# Side-chain replacements in a minibinder against a Luteibacter DUF4879 protein

The target was a DUF4879 domain-containing protein from Luteibacter, possibly one domain of it: MKKATLPFSLFALCAALSPGPTQADQYVRMLDASGAPDVSGLYAERSSASTLTSAHVVAVHSAQGGNEVIPPGAWSTQQDHGGANMTIITEEIGYGRFEQASLLSNPLREVRREPLCDYGAPAPCNGRGTIVGYRRHWNASGFEGGNFQFTVYPNSNGGGSVQSAFLTIR

The starting design was a 77-residue minibinder: MKAMSREQKRALIAAVLKKPADRERYLEFQKGEIRAAPPEKRAELYEEFMELAYEAMDAGDEELKQLLKKFKEEMRQ

Computed backbone of the complex, before any changes:
């Protein structure tokens, strides 16, 4: 994949350049598998922890559909989802504000937030590290799917642009 | 946050439509959103979206122009 001038469909790869936690590396690679990372991308477009550069849906969980990892570049789930404990998981890189998620235009409540640290690639922090973004868990229990949207806006001091993630959840 | 302001909507639409690879899927996504809305709100949502999308379109972007024309025709049905 060519180094981008954008778009960012090729994110994150070579993100595994340093020895980091094996699970985090595998998770990052799975996030890249469908679209090929622009991280090829990650590297040239990697910003300071304060600059907002990307947002993605990384997974959907539900009683009906189980756990589904969403590959980069996907705009829909492969499984039918619904039922209890439905959760949509997003990640954004950089610091933003006015983070919001909706499903069928209904605002969702953020029920869990995990900082992401840069261990060569963004991964959930588990000790020392510089926070570069957040993984957010959005409660969608009771829905049977629909159009999901996550948006986050740059801080006035941080730079970057509006980042969004869209997913049609079957 | 309750609802996106018009300025927030404009910024979002502009950011997404700058990405040629995402345009068709985004328009399909928006079609679904408008069609899923209560019938009495659909015209308002459609008109707002079209206004903001045309504001985001660069002069000379013929591909986006054709996509928006197609979207407009599909929504008239």
């Amino acid at each position: 994949m060519k180094k981008a001038t954008l778009p960012f469909s090729l994110f994150a790869l070579c993100a595994a350049l340093s020895p980091g936690p094996t699970q985090a590396d595998q998770y990052v690679r799975m996030l890249d598998a469908s679209g090929a990372p622009d991280v090829s991308g990650l590297y040239a477009e990697r910003s300071s922890a304060s600059t907002l550069t990307s947002a993605h849906v990384v997974a959907v969980h539900s009683a009906q559909g189980g756990n589904e990892v969403i590959p980069p570049g996907a705009w829909s789930t492969q499984q039918d989802h619904g039922g209890a404990n439905m959760t949509i998981i997003t990640e954004e890189i950089g610091y933003g504000r006015f983070e919001q998620a909706s499903l069928l235009s209904n605002p969702l409540r953020e029920v869990r937030r995990e900082p992401l640290c840069d261990y060569g690639a963004p991964a959930p922090c588990n000790g020392r590290g510089t926070i570069v973004g957040y993984r957010r868990h959005w409660n969608a229990s009771g829905f049977e799917g629909g159009n999901f949207q996550f948006t986050v806006y740059p801080n006035s001091n941080g730079g970057g642009s509006v980042q969004s993630a869209f997913l049609t959840i079957r | 946050m309750k609802a996106m302001s018009r300025e927030q909507k404009r910024a979002l639409i502009a950011a997404v439509l700058k990405k040629p690879a995402d345009r068709e899927r985004y328009l399909e996504f928006q079609k679904g959103e408008i069609r899923a809305a209560p019938p009495e709100k659909r015209a308002e949502l459609y008109e707002e979206f079209m206004e903001l999308a045309y504001e985001a379109m660069d002069a000379g972007d013929e591909e986006l122009k054709q996509l928006l024309k197609k979207f407009k025709e599909e929504m008239r049905q």

The site was mostly a face of β-strands, including target Asn147, Phe148, Thr151 and Phe166, with Trp75 and Tyr153 in adjoining loops. The binder's first helix set Gln8, Leu12 and Val16 against target Tyr153, Thr151 and Phe166, respectively. Its second helix laid Asp22, Arg25 and Tyr26 against target Trp75, with Phe29 and Glu33 beside target Asn147.

All structures and binding changes here were computational predictions, not experimental observations. Each variant was compared with the baseline, the best design up to that point.

## R25G

R25G was expected to leave affinity about unchanged. In helix 2, binder Arg25 had hydrogen-bonded to the backbone of target Gly73 and rested against Trp75, which glycine only grazed. Binder Glu33 also lost a hydrogen bond to target Ser105, but binder Phe29 gained contact with Trp75, perhaps compensating. The replacement was not kept.

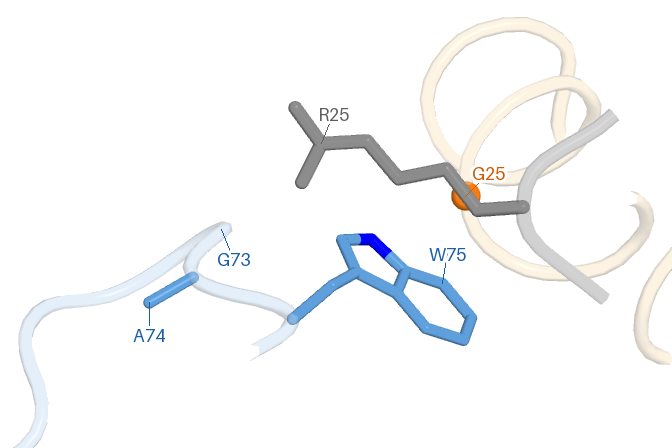
R25G near target Gly73, Ala74 and Trp75, with the old side chain gray, the new one orange and target residues blue. Dashes in these pictures mark polar contacts in a single prediction; only those that persist from model to model count as bonds in the text.

## A11Q

A11Q was expected to be a much stronger binder and became the baseline. Binder Ala11, in helix 1, had brushed target Val162, and the longer glutamine brushed Tyr153 as well. Such light contacts did not explain so large a gain.

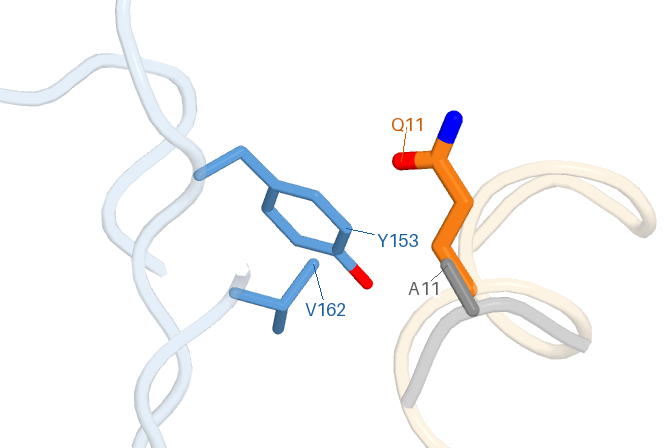
A11Q beside target Tyr153 and Val162.

## F29I/E33D

F29I/E33D underperformed badly in silico, and no reliable complex was predicted. Binder Phe29 had lain across target Asn147, Phe148, Gln149 and Phe166, while binder Glu33 hydrogen-bonded to target Ser105 and Asn147. Isoleucine lacks the broad ring and aspartate has less reach, so either might have been responsible.

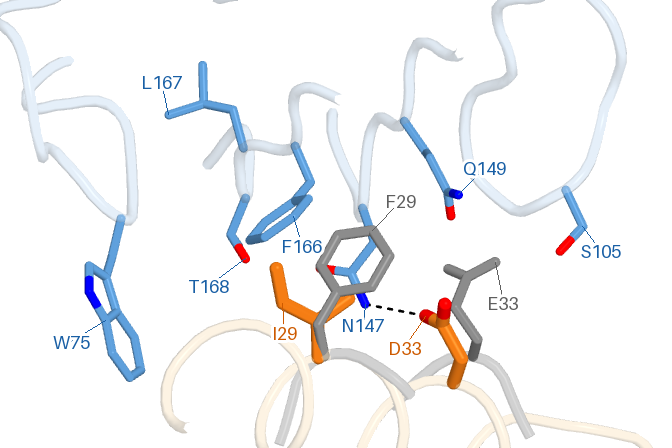
F29I/E33D near target Trp75, Ser105, Asn147 and Phe166.

## L12F/E33R

L12F/E33R was expected to reduce affinity sharply, and its placement on the target was uncertain. Binder Leu12 had fitted against target Thr151 and Val162, where a rigid ring may have been too bulky. Arginine, meanwhile, reversed the charge of the binder residue bonded to target Ser105 and Asn147. The two effects could not be separated.

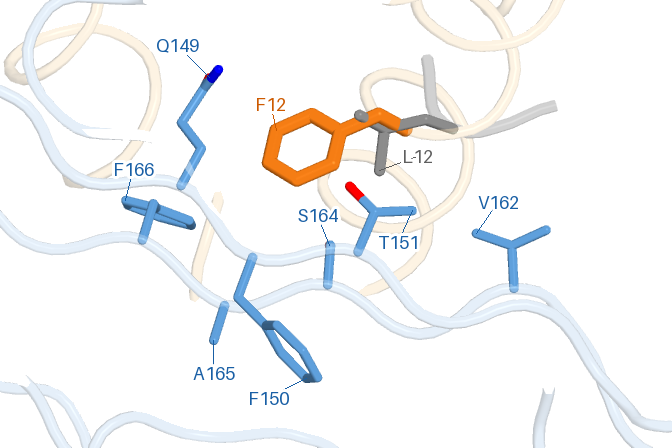
L12F among target Thr151, Val162, Ser164 and Phe166.

## K2M/R25G

K2M/R25G outperformed the baseline in silico, and both replacements were carried forward. In the binder's N-terminal loop, Met2 skimmed target Gln100 just as lysine had. Gly25 again gave up the bond to target Gly73, while binder Phe29 gained target Trp75. Since R25G had been neutral on the starting design, K2M was the likelier contributor, though it was never tried alone and its contacts offered no explanation.

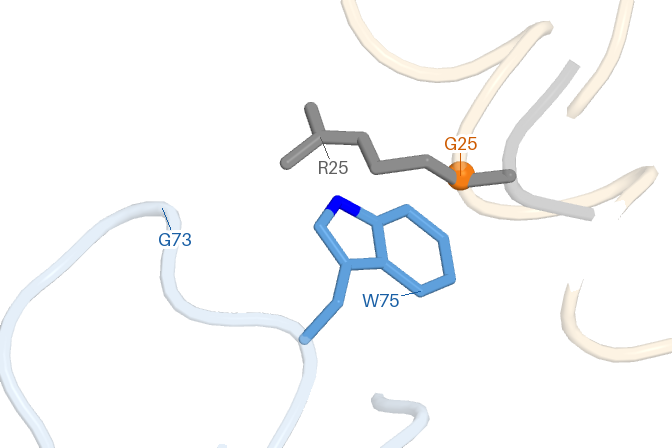
R25G beside target Gly73 and Trp75.

## Y26F

Y26F was expected to be a far weaker binder. Like the tyrosine, binder Phe26 lay against target Trp75 and Phe166, but the backbone hydrogen bond between binder Phe29 and target Asn147 disappeared. The hydroxyl had no evident bonding partner on the target, so it may have mattered indirectly, by helping to position helix 2.

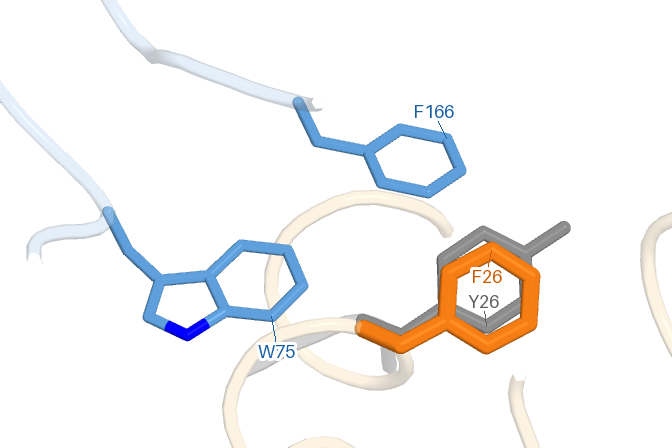
Y26F with target Trp75 and Phe166.

## F29L/E33L

With F29L/E33L, affinity was expected to fall steeply, and no trustworthy binding mode emerged. Binder Phe29 had spanned target Trp75, Asn147, Phe148 and Phe166, and binder Glu33 had hydrogen-bonded to Asn147. Leucine offers neither an aromatic face nor a polar tip, so greasiness alone appeared insufficient for this pair.

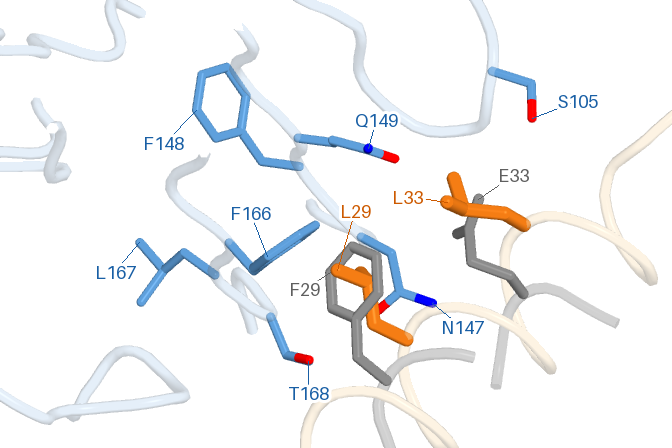
F29L/E33L near target Asn147, Phe148 and Phe166.

## M1I/L12D

M1I/L12D underperformed by a wide margin in silico. The binder shifted, and its first residue traded a glancing contact with target Pro107 for one with Gln100. Binder Asp12 left leucine's place against target Thr151 and Val162 and hydrogen-bonded to Tyr153. Backbone hydrogen bonds from binder Gln8 to target Tyr153 and from binder Phe29 to target Asn147 were lost. A charge probably suited the leucine's niche poorly, although M1I could have contributed.

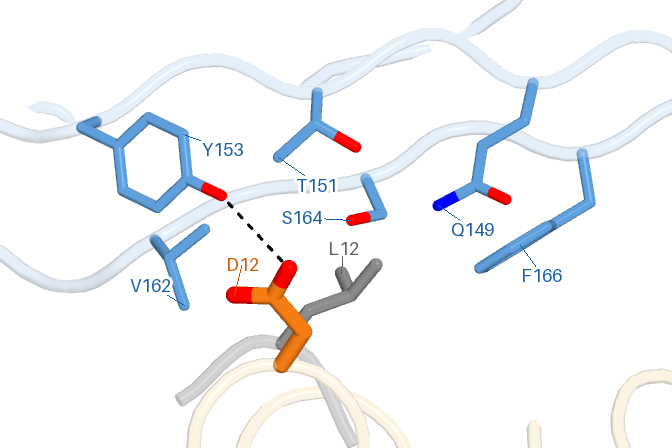
L12D near target Thr151, Tyr153 and Val162.

## K19Q/E33D

K19Q/E33D performed about as well as the baseline in silico and was not adopted. Binder Lys19, in the loop between the helices, had just reached target Gln163, whereas glutamine made no lasting contact. Binder Asp33 packed less than glutamate but still hydrogen-bonded to target Asn147. The shorter acid thus seemed tolerable, pointing to F29I as the main problem in F29I/E33D.

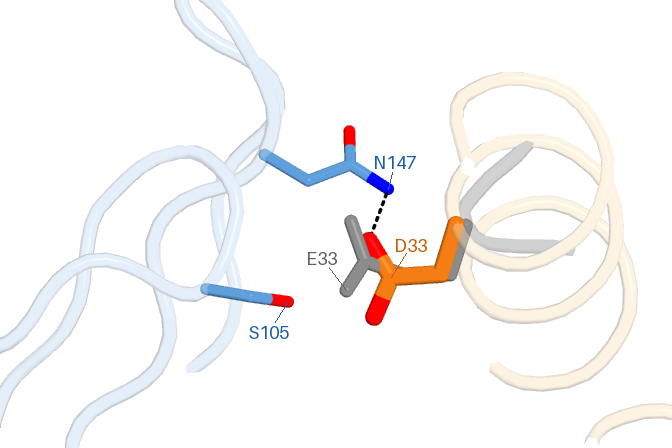
E33D beside target Ser105 and Asn147.

## M2W/Q8A

M2W/Q8A was expected to be a much weaker binder. Binder Trp2 pressed against target Gln100 and Tyr153, a fuller contact than methionine's. However, binder Ala8 lost glutamine's packing and backbone hydrogen bond with Tyr153, and binder Leu12 came off target Thr151. Helix 1 may have lost support, but neither replacement was isolated.

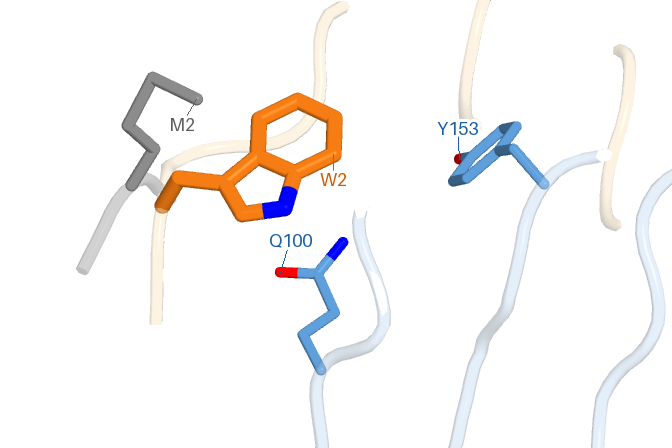
M2W beside target Gln100 and Tyr153.

## K19L

K19L was expected to reduce affinity greatly. The binder lost its faint contact with target Gln163, but that had also happened with glutamine at no net cost, so the contacts did not account for the result. Possibly this loop position needed a polar side chain.

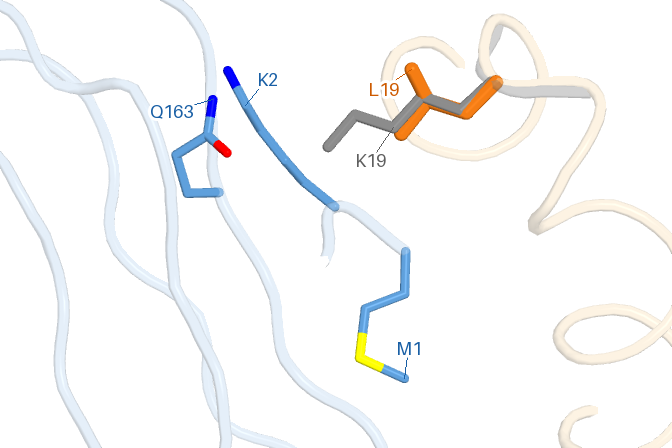
K19L with the target's Met1, Lys2 and Gln163.

## M4I/F29K

M4I/F29K underperformed severely in silico, with no dependable docking arrangement. Binder Met4 had only skirted target Gln100, Gln149, Thr151 and Tyr153. Placing a charged lysine where binder Phe29 had met target Trp75, Phe148 and Phe166 seemed the more probable cause, though M4I was not tested separately.

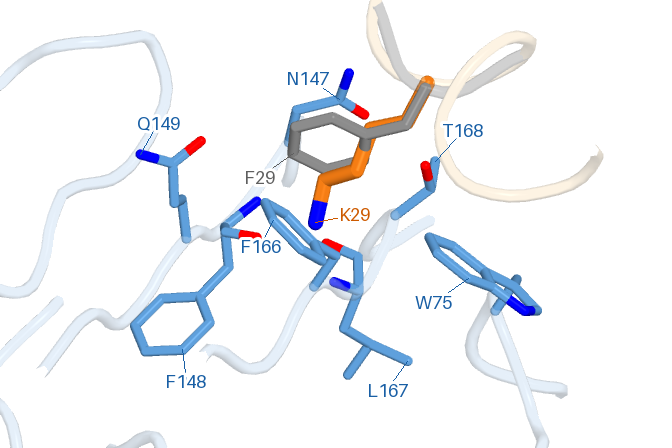
F29K laid onto the earlier design's pose, near target Trp75, Asn147, Phe148 and Phe166.

## Q8E

Q8E was expected to be a weaker binder. Binder Glu8 still lay against target Tyr153 but lost the backbone hydrogen bond. Binder Leu12 moved from target Thr151 to Ser164, and binder Met2 gained a backbone hydrogen bond with target Gln100. As the two side chains have nearly the same shape, the cost probably came from exchanging a neutral amide for a charge.

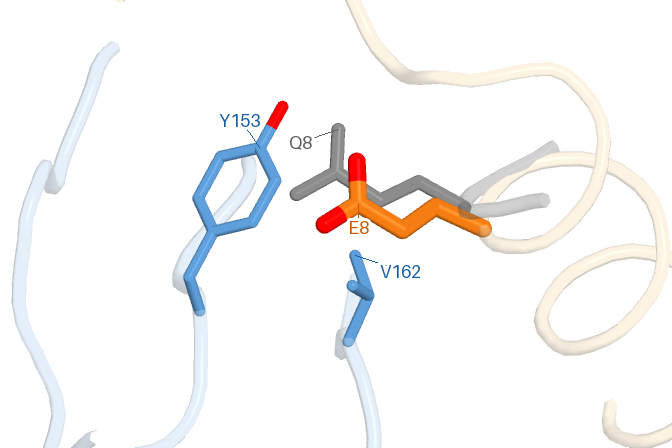
Q8E near target Tyr153 and Val162, with the old binder laid onto the new pose.

## M2V/F29M

M2V/F29M was expected to reduce affinity. Binder Val2 grazed target Gln100 as methionine had. Binder Met29 kept target Trp75, Asn147 and Phe166 and added Leu167, but lost Phe148 and the backbone hydrogen bond to Asn147. Binder Tyr26 also slipped off Trp75. Flexible methionine seemed only a partial substitute for the ring, with M2V's share unresolved.

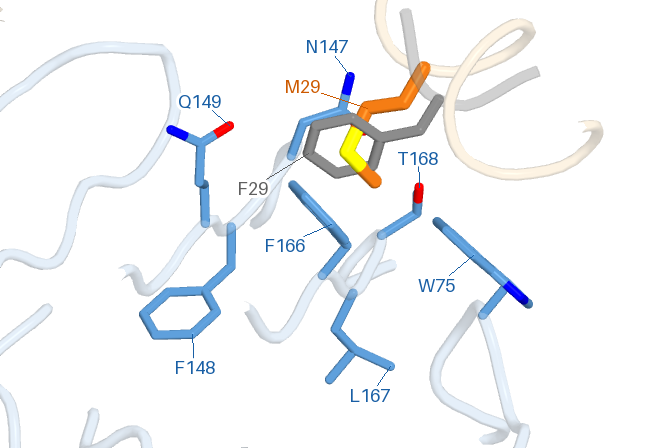
F29M among target Trp75, Asn147, Phe148, Phe166 and Leu167.

## A15I/F29H

A15I/F29H was expected to be a far weaker binder and could not be placed convincingly on the target. Isoleucine added branched bulk to helix 1, where binder Ala15 had been in light contact with target Val162. Histidine offered a smaller, more polar ring to target Trp75, Phe148 and Phe166. Either could have disturbed the fit.

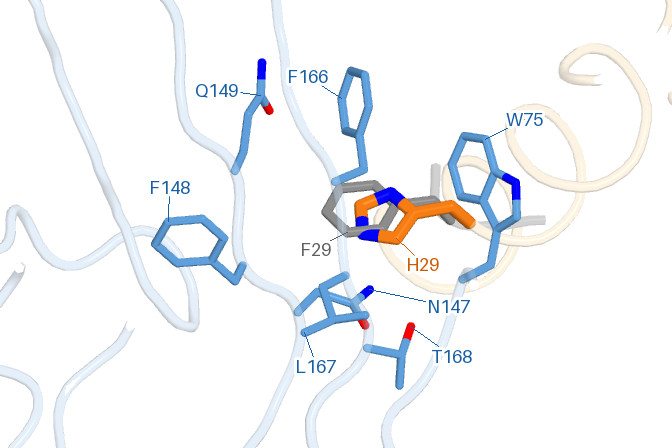
F29H near target Trp75, Asn147, Phe148 and Phe166.

## K19L/E33M

K19L/E33M underperformed heavily in silico. Binder Leu19 again lost target Gln163, and binder Met33 rested on target Asn147 without glutamate's hydrogen bond. Binder Met2 gained a backbone hydrogen bond with target Gln100, while binder Gln8 lost its bond with target Tyr153. K19L alone had been very costly, so this said little about E33M.

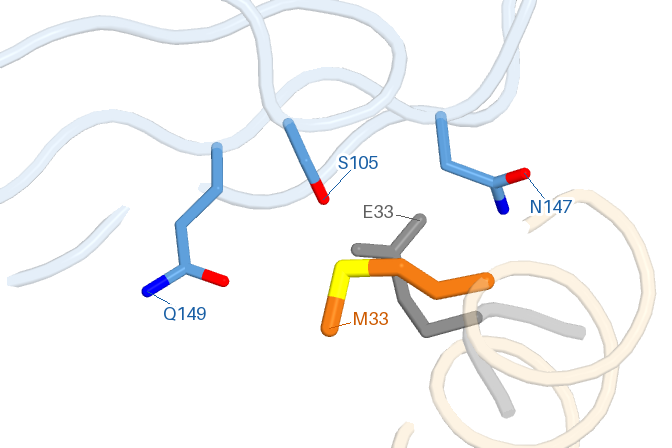
E33M beside target Ser105, Asn147 and Gln149.

## Q11M/A15K

Q11M/A15K was expected to enhance affinity and became the baseline. Binder Met11 brushed target Ser161 in place of Tyr153 and Val162. Binder Lys15 reached well beyond alanine, hydrogen-bonding to target Gln163 and the backbone of Thr53, as suits a long side chain tipped with a donor. Binder Met2 settled against target Phe98 and Tyr153 and made a backbone hydrogen bond with Gln100.

In exchange, binder Gln8 lost its bond with target Tyr153, and binder Leu12 and Val16 left target Thr151 and Phe166. The lysine's bonds plausibly helped, but the replacements were only tried together.

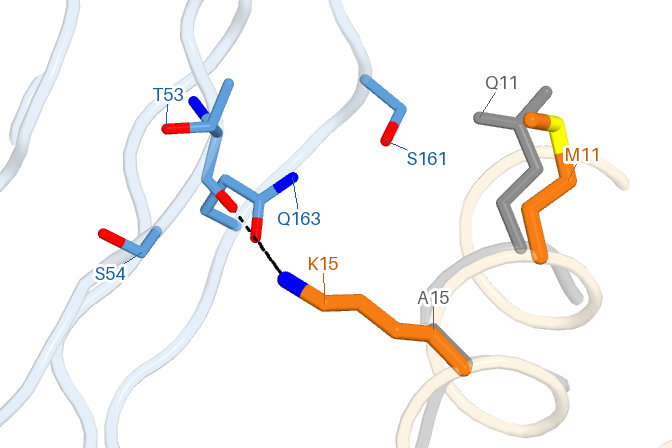
Q11M/A15K near target Thr53, Ser54, Ser161 and Gln163, with the old binder laid onto the new pose.

## D22V

D22V was expected to reduce affinity drastically, leaving no credible model of the complex. Binder Asp22, early in helix 2, had both leaned on target Trp75 and hydrogen-bonded to it, presumably at the indole NH. Valine cannot accept that bond, and its β-branching also suits a helix poorly.

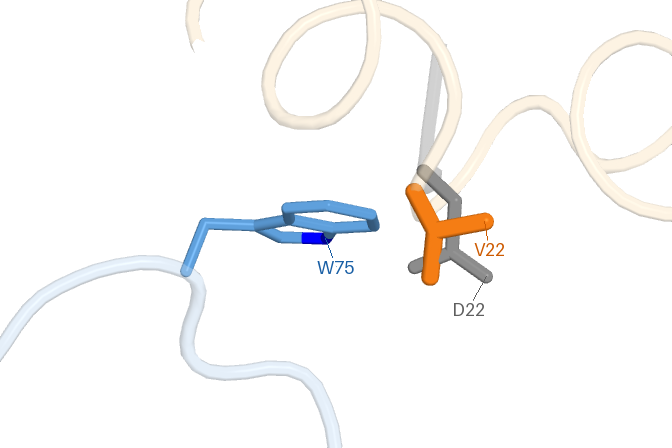
D22V laid onto the earlier design's pose beside target Trp75.

## The best design and what the target favored

The best design came from Q11M/A15K and differed from the start by K2M/A11M/A15K/R25G. It was expected to be a much stronger binder than the starting design, and its interface was modelled with confidence.

Its sequence was: MMAMSREQKRMLIAKVLKKPADREGYLEFQKGEIRAAPPEKRAELYEEFMELAYEAMDAGDEELKQLLKKFKEEMRQ

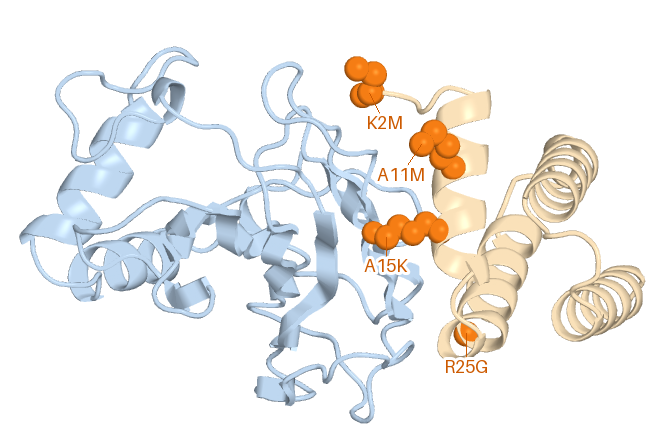
The whole final complex, with the target pale blue, the binder pale orange and side chains that differ from the start as orange spheres.

The predictions favored an aromatic core on helix 2, with binder Tyr26 and Phe29 against target Trp75 and Phe166, and Phe29 also covering Asn147, Phe148 and Leu167. Acids flanked this core: binder Asp22 bonded to target Trp75, and glutamate or aspartate at position 33 bonded to target Asn147. Arginine at binder position 25 was dispensable.

At the binder's N-terminus, the final model placed Met1 against target Pro107, Met2 against Phe98 and Tyr153, and Met4 against Tyr153 and Val162. Along helix 1, the predictions favored neutral Gln8 beside target Tyr153, glutamine or methionine at position 11, and Lys15 reaching target Thr53 and Gln163. Binder Leu12 and Val16 supplied aliphatic contacts, finally with target Ser164 and Trp75.

The clearest things to avoid, each predicted to weaken binding on its own, were Y26F, D22V, K19L and Q8E. Every variant that replaced binder Phe29 or Leu12 also underperformed in silico, though always alongside a second replacement.